Mutations in a minibinder against a Burkholderiales GGDEF domain-containing protein

The target was a GGDEF domain-containing protein from Burkholderiales.

Target sequence: MPSIQEAVRRLWQPRKSLFWLALGFNALSSFMVGFIHVNDPPTGIRLVVSLFALTNSLIGWWLTVRLWRESGPKSST

Starting binder sequence: SPEEKAAYKARVRKNAAELEKQISILNELFRKAFKAPELSKEDKKEIREFKRIFEKGTKLFFKAVAADLA

A model of the two together, with the target as the first chain:
Amino acid sequence: MPSIQEAVRRLWQPRKSLFWLALGFNALSSFMVGFIHVNDPPTGIRLVVSLFALTNSLIGWWLTVRLWRESGPKSST
Amino acid sequence: SPEEKAAYKARVRKNAAELEKQISILNELFRKAFKAPELSKEDKKEIREFKRIFEKGTKLFFKAVAADLA
């Protein structure tokens, strides 16, 4: 399992637009989770914010996986 | 209590404004991605779909926040 430092170095591709999109979506998802914890909103708004955070996290994760695959020298078999 | 309700609304307004800044940054990143020469037409199509999903979520988020603050 790669260290956190090794993973950061492999994923650190600031020349690619996908890198910034991945970072943006993951950061936004984290702030939305923080919104829930800080504000403790009613159930209705909690569900909307949670679903939005989840959606942003899935997009961020998908883009992160793409960056990981594109940074590797060969595919794994 | 009225004080707790007012404090809650103030926190929500502050944090929603911060999230709006993050959303604005992400919208700028989308604009740059659509102009990026390293992305294929297929990549830009995928990013456009992510943008559409993101825009729908953003609208629902702010609609829900506005109802909560009313």

All structures were computed, and every outcome reflects a predicted interface rather than a measured affinity.

1. The first round introduced Val12Arg/Phe50Met into the starting binder, the initial template (the best design so far). Val12 lay against target Asn39, and Phe50 against target Ile59, Trp62 and Leu63. The pair was predicted to be deleterious and was dropped. Both new residues kept those partners, but binder Phe61 lost target Met32 and Phe35. Methionine may have covered the hydrophobic patch less well than a ring, although Arg12 could also have been responsible.

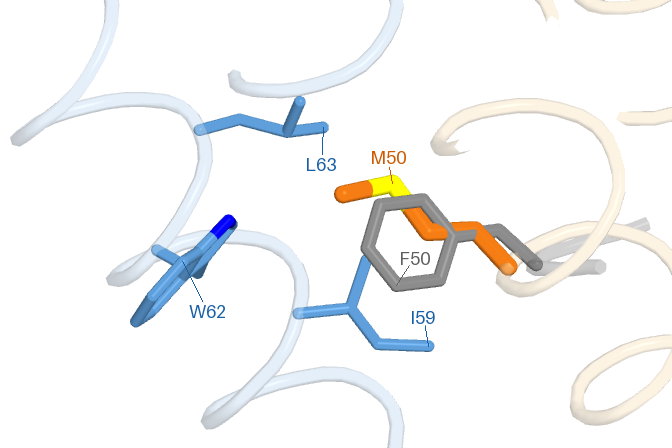
Phe50Met beside target Ile59, Trp62 and Leu63, with the old side chain in gray, the new one in orange and target residues in blue. These views use one predicted model apiece and draw its polar contacts as dashes; the text counts only contacts that most of the models share.

2. Asn15Gln/Glu18Lys altered the binder's first helix, where Asn15 touched target Phe35 and hydrogen-bonded to Asn39, and Glu18 had no steady partner. Computed binding went up, and this design became the template. Gln15 gave up the hydrogen bond but contacted target Val38 as well as Phe35, while Lys18 made no consistent contact. Glutamine's longer reach may have improved packing, though its effect could not be separated from the charge reversal.

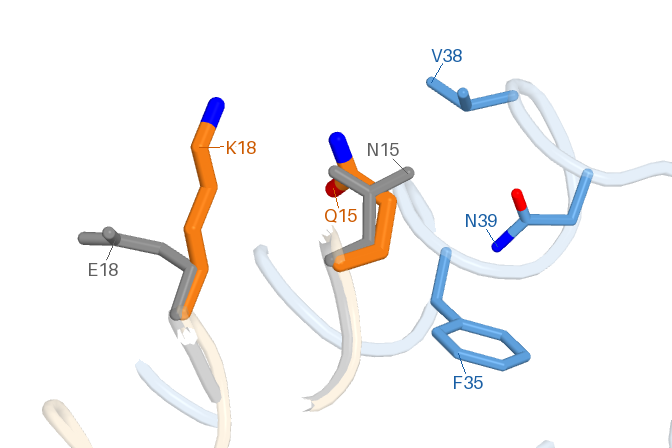
Asn15Gln/Glu18Lys with target Phe35, Val38 and Asn39.

3. Glu46Asp/Phe54Arg changed the second helix. Glu46 formed a hydrogen bond to target Trp62 and a salt bridge to Arg66, while Phe54 sat among target Phe25, Leu28 and Phe52. The mutations were predicted to impair binding, so the template stood. Asp46 lost both polar interactions and Arg54 lost Phe52. Shorter reach at the first site and a charge among nonpolar groups at the second were plausible causes.

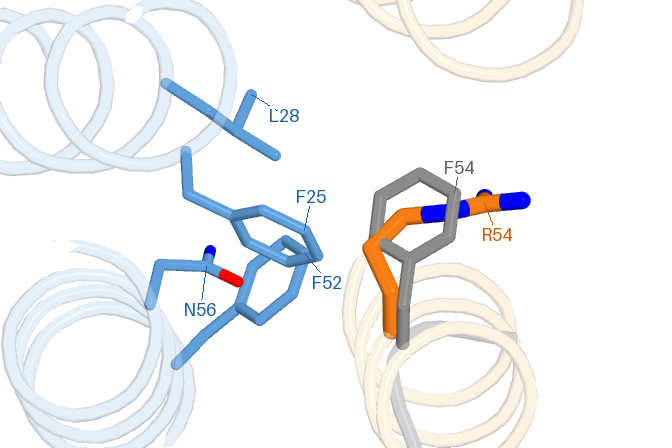
Phe54Arg with target Phe25, Leu28, Phe52 and Asn56.

4. Glu38Asp/Ile47Leu came next. Glu38, in the binder's loop, hydrogen-bonded to the backbone and side chain of target Ser17, and Ile47 touched target Leu18 and Leu21. The change was predicted to be neutral and was not adopted. Both replacements preserved these contacts, suggesting that the two sites tolerated closely related side chains.

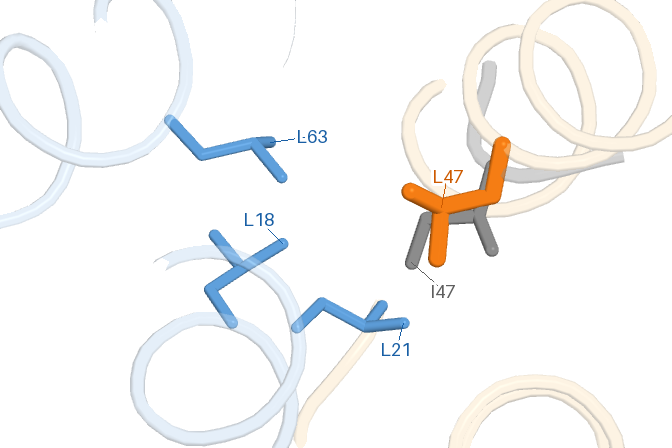
Ile47Leu with target Leu18, Leu21 and Leu63.

5. Leu19Lys/Leu60Gln replaced two leucines: Leu19 rested against target Phe31, Met32 and Phe35, whereas Leu60 only grazed target Val48. Computed binding went down sharply, and the variant was discarded. It could not be placed reliably on the target, so its contacts were unknown. Given the old contacts, a charged lysine facing the hydrophobic cluster seemed the likelier cause.

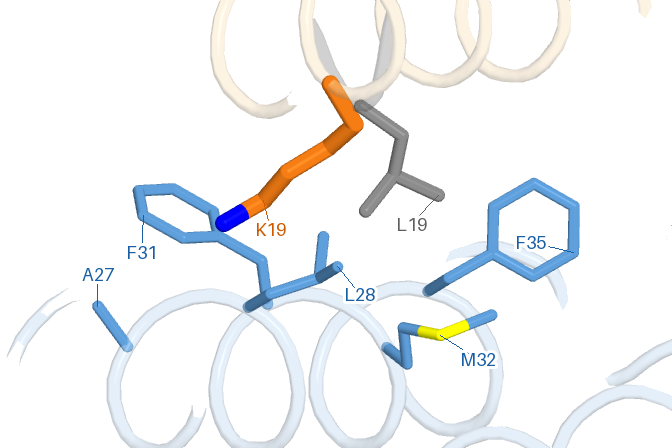
Leu19Lys laid onto the earlier design's pose, with target Ala27, Leu28, Phe31, Met32 and Phe35.

6. This round combined Leu26His/Glu46Asp. Leu26 covered target Gly24 and Phe25, and Glu46 engaged target Trp62 and Arg66. The combination was predicted to destabilize the complex and was set aside. His26 kept the leucine's partners and added target Leu28; Asp46 retained the salt bridge but not the hydrogen bond. That loss, or a polar ring on a nonpolar surface, may have outweighed the added contact.

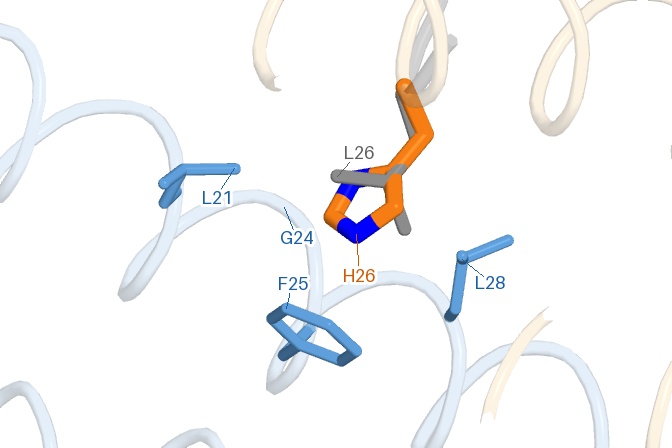
Leu26His with target Leu21, Gly24, Phe25 and Leu28.

7. Phe50Glu/Phe61Leu exchanged two aromatic residues. Phe50 contacted target Ile59, Trp62 and Leu63, and Phe61 spanned target Met32, Phe35, Val49 and Phe52. Computed binding went down, leaving the template unchanged. Glu50 held only Ile59, and Leu61 no longer reached Phe35. Reduced hydrophobic coverage probably cost more than new contacts along the binder's first helix returned.

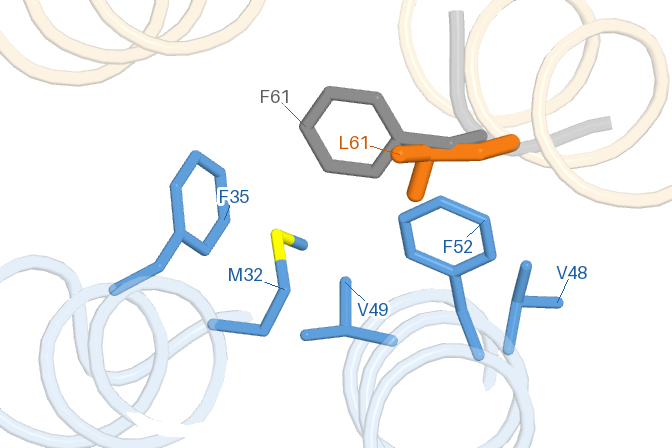
Phe61Leu with target Met32, Phe35, Val48, Val49 and Phe52.

8. Leu39Phe/Phe61Leu paired the same Phe61 mutation with one in the loop, where Leu39 touched target Leu18. The pair was predicted to be deleterious and was not kept. Phe39 added target Ser17, but binder Ile47 lost Leu18, and Leu61 again fell short of target Phe35. The repeated loss suggested that position 61 needed the ring's reach, although the bulkier loop residue may also have interfered.

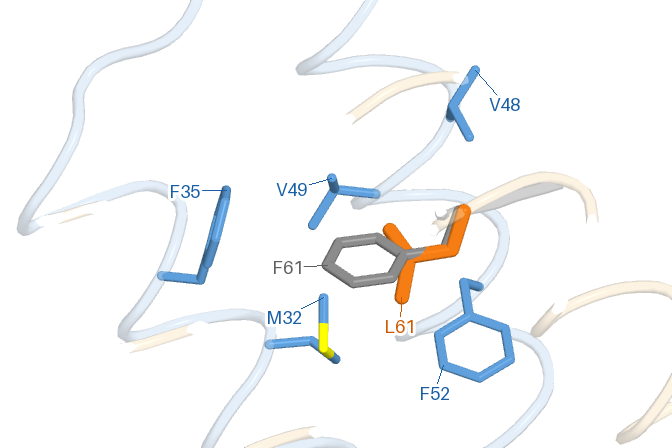
Phe61Leu in this variant, beside target Met32, Phe35, Val48, Val49 and Phe52.

9. Leu19Met/Ala33Leu involved Leu19, which faced target Phe31, Met32 and Phe35, and Ala33, which brushed target Ser17 and Leu21. The mutations were predicted to impair binding and were dropped. Met19 lost Phe35. Leu33 settled against Ser17, while binder Glu38 lost its hydrogen bond to that residue's backbone, and binder Leu39 and Ile47 both lost target Leu18. The larger residue at 33 may have crowded the neighboring loop.

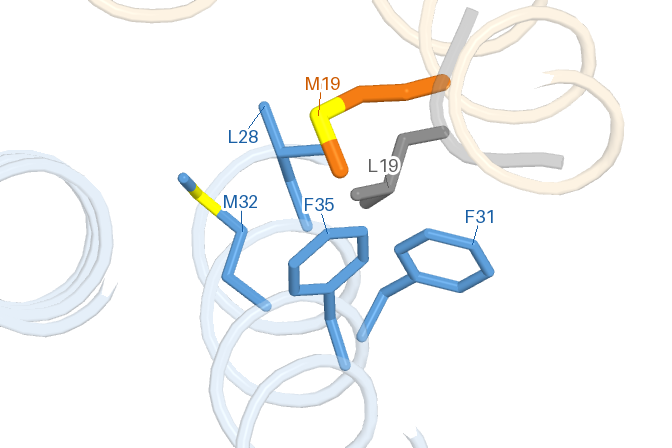
Leu19Met with target Leu28, Phe31, Met32 and Phe35.

10. Glu46Trp/Phe54Tyr replaced the glutamate bonded to target Trp62 and Arg66 and the ring contacting target Phe25, Leu28 and Phe52. The variant was predicted to destabilize the complex, and the template was retained. Trp46 leaned on Trp62 but made neither polar interaction, whereas Tyr54 kept all the old partners. The missing salt bridge was a likely cost, possibly compounded by a hydroxyl in nonpolar surroundings.

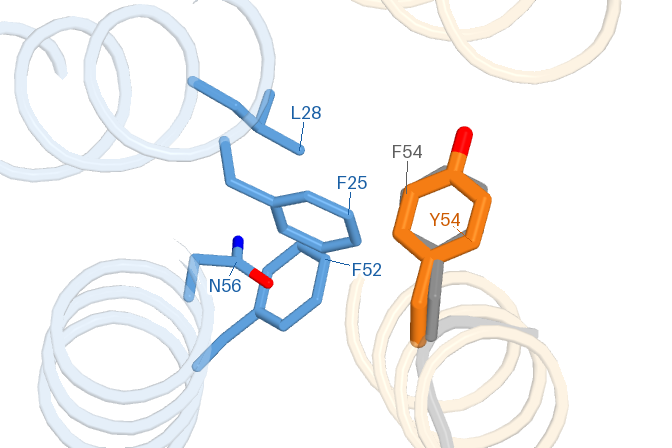
Phe54Tyr with target Phe25, Leu28, Phe52 and Asn56.

11. In Arg11Lys/Phe50Asp, the original Arg11 made only glancing contact with target Val38 and Asn39, while Phe50 covered target Ile59, Trp62 and Leu63. Computed binding went down, and neither mutation was kept. Lys11 engaged both neighbors more closely and hydrogen-bonded to the Val38 backbone, but Asp50 touched only Ile59. As in round 7, a carboxylate appeared poorly suited to this hydrophobic patch.

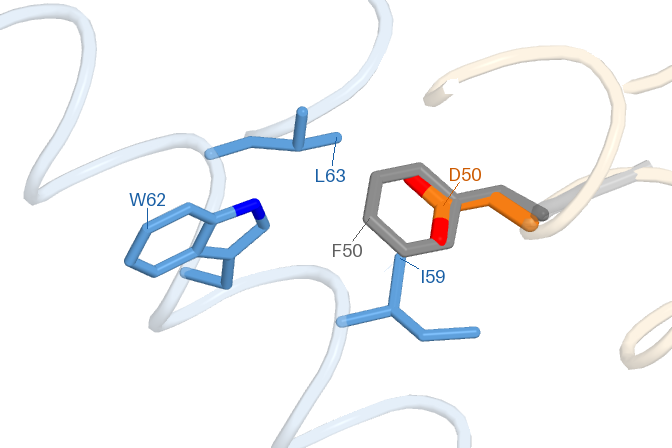
Phe50Asp with target Ile59, Trp62 and Leu63.

12. Leu26Ser/Ala36His changed Leu26, which lay over target Gly24 and Phe25, and the loop residue Ala36, which skimmed target Ser17. The pair was predicted to be deleterious and was rejected. The binder shifted: Ser26 hydrogen-bonded to target Asn56 and His36 engaged target Ser17, Leu18 and Leu21, while binder Tyr8 lost target Asn39 and Pro41. The new interactions apparently did not compensate for the original packing.

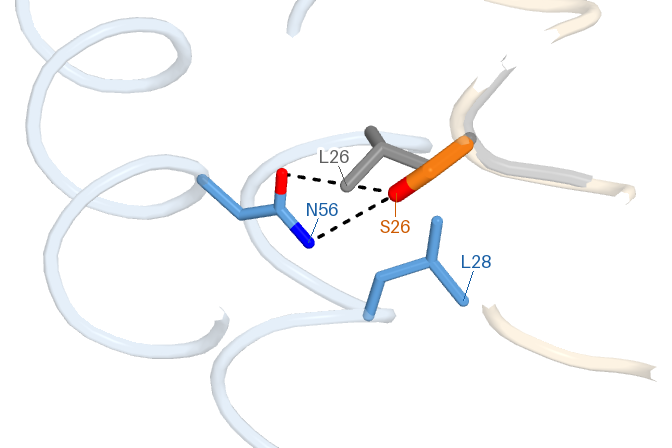
Leu26Ser with target Leu28 and Asn56, the old binder laid onto the new pose.

13. Leu29Gly/Gly57Val removed one side chain and added another. Leu29 contacted target Trp20, and Gly57 lay just within reach of target Phe52. The mutations were predicted to destabilize the complex severely and were discarded. Gly29 lost Trp20, while Val57 met target Leu51, Phe52 and Thr55. Glycine may have both removed useful packing and loosened the helix, or valine may have crowded a close approach to the target.

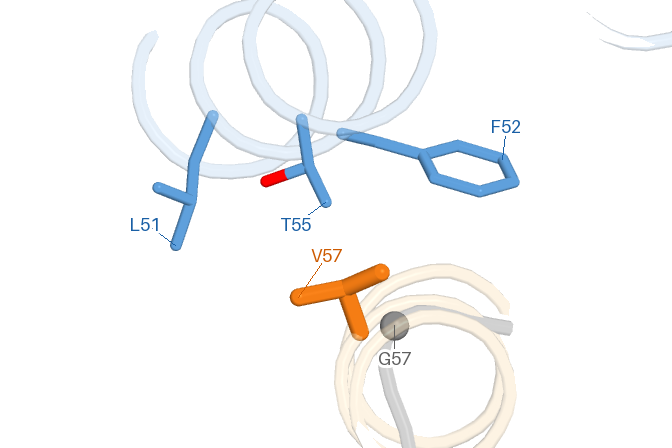
Gly57Val with target Leu51, Phe52 and Thr55.

14. Leu26Ile/Phe54His altered two neighbors of target Phe25; Leu26 also touched target Gly24, and Phe54 target Leu28 and Phe52. The change was predicted to impair binding, and the template stood. Ile26 added Leu28, but His54 retained only Phe25. The smaller, more polar ring probably filled its site less well, although a cost from isoleucine's branching was not excluded.

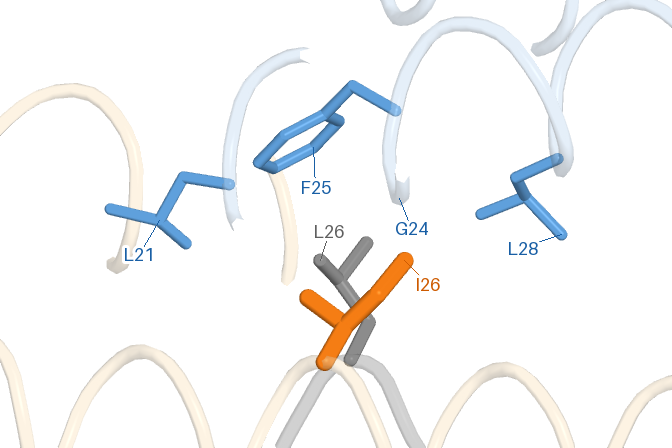
Leu26Ile with target Leu21, Gly24, Phe25 and Leu28.

15. Gln15Val/Glu46Lys affected Gln15, next to target Phe35 and Val38, and Glu46, the partner of target Trp62 and Arg66. Computed binding went down, so the variant was dropped. Val15 traded Val38 for target Phe31, and Lys46 touched Trp62 without either polar interaction. Binder Leu19, Glu38 and Phe61 also lost contacts. A positive charge near Arg66 was probably unfavorable, though Val15 may have contributed.

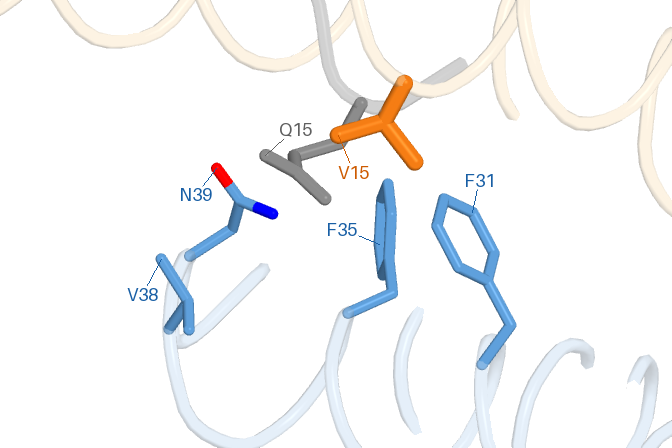
Gln15Val with target Phe31, Phe35, Val38 and Asn39.

16. Arg11Met/Phe50Leu returned to Arg11, at the fringe of target Val38 and Asn39, and Phe50, on target Ile59, Trp62 and Leu63. The pair was predicted to be deleterious and was not adopted. Met11 contacted Val38, Leu50 lost Trp62, and binder Val12 lost target Phe35. Together with round 1, this suggested that hydrophobicity alone was insufficient at position 50.

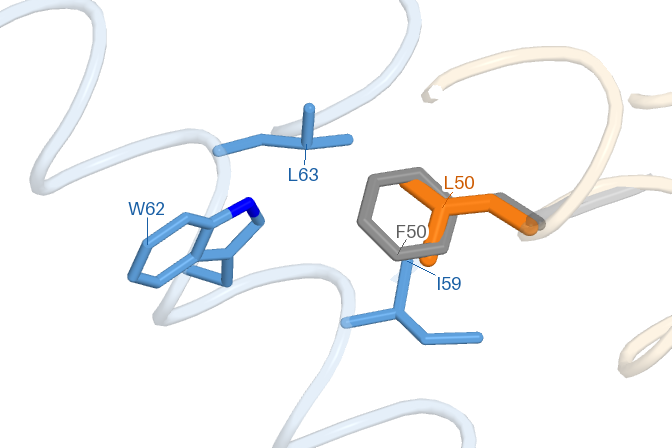
Phe50Leu with target Ile59, Trp62 and Leu63.

17. Leu19Val/Asp43Glu shortened the residue facing target Phe31, Met32 and Phe35 and lengthened one salt-bridged to target Arg66. The mutations were predicted to stabilize the complex, and the design became the template. Both residues kept their partners, although Glu43 lay near the like charge of target Glu70. Binder Gln22, Ala33 and Ala64 gained target Leu28, Leu21 and Ile45, respectively, while binder Phe54 lost target Phe52. The compact valine may have let the helices settle closer, or glutamate may have reached Arg66 more easily; neither was tested alone.

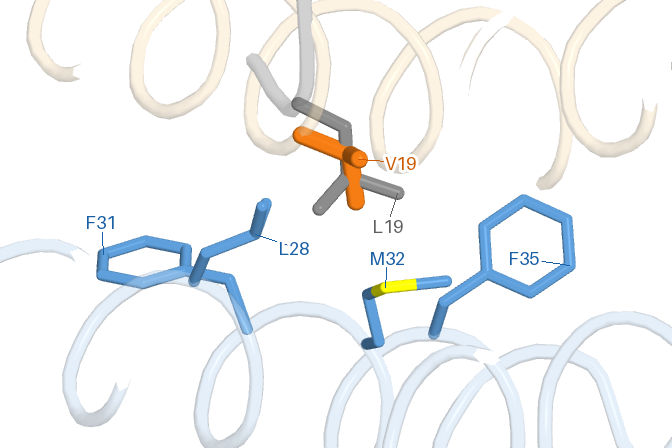
Leu19Val with target Leu28, Phe31, Met32 and Phe35.

18. Gln22Phe/Thr58Glu was made on the new template, in which Gln22 contacted target Leu28 and Phe31 and Thr58 grazed target Phe52. It was predicted to impair binding and was not kept. Phe22 added target Ala27, Glu58 remained peripheral, and binder Phe54 regained Phe52. However, binder Val12 and Val19 lost target Phe35, and Gln15 lost target Asn39. The bulky ring may have lifted that stretch of the first helix.

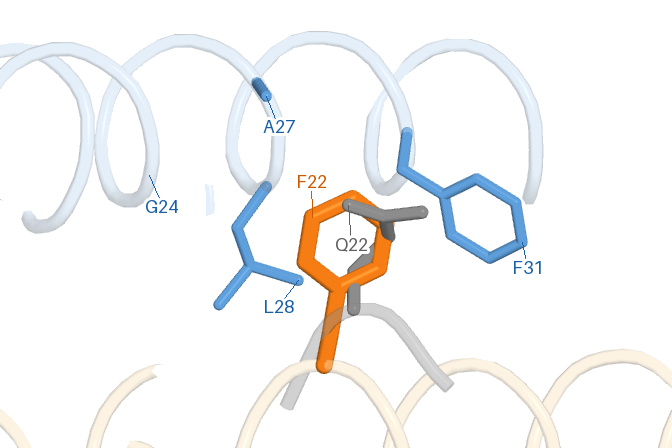
Gln22Phe with target Gly24, Ala27, Leu28 and Phe31.

The best design came from round 17 and carried Asn15Gln/Glu18Lys/Leu19Val/Asp43Glu. Its interface was modelled with confidence, and its predicted binding was far better than that of the starting binder.

Final binder sequence: SPEEKAAYKARVRKQAAKVEKQISILNELFRKAFKAPELSKEEKKEIREFKRIFEKGTKLFFKAVAADLA

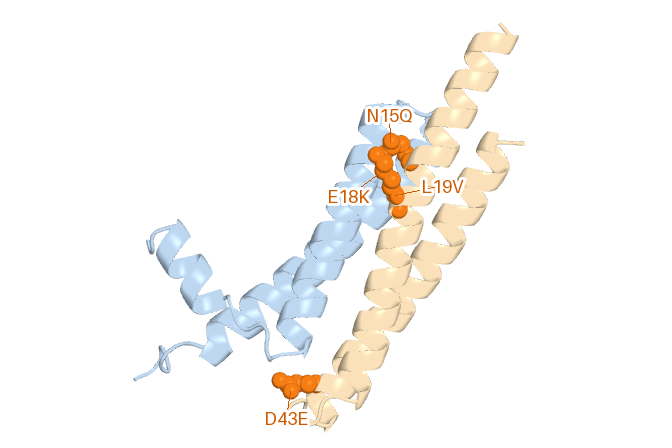
The whole final complex, with the target in pale blue, the binder in pale orange and side chains that differ from the start as orange spheres.

Overall, the predictions favored two binder helices presenting a broad hydrophobic face to the target. Because mutations came in pairs, the preference at each position remained an inference. On the second helix, phenylalanine was favored at position 50 (against target Ile59, Trp62 and Leu63), 54 (against target Phe25 and Leu28) and 61 (against target Met32, Phe35, Val49 and Phe52). On the first, the predictions favored glutamine at 15, a compact nonpolar residue at 19 facing target Phe31, Met32 and Phe35, and leucines at 26 and 29 against target Phe25 and Trp20. Binder Lys18 touched target Phe31 in the final model, and binder Tyr8, Ile23 and Phe30 supplied further packing but were never varied.

The favored polar contacts were acidic binder residues at 43 and 46 paired with target Arg66, with glutamate at 46 long enough to bond to target Trp62 as well, and either glutamate or aspartate at 38 for target Ser17. The predictions argued against charged or polar replacements within the hydrophobic face, smaller substitutes for the phenylalanines and, less certainly, added bulk at binder positions 22, 33 and 57. Extra contacts at a mutated site often accompanied lower computed binding when established contacts elsewhere were lost.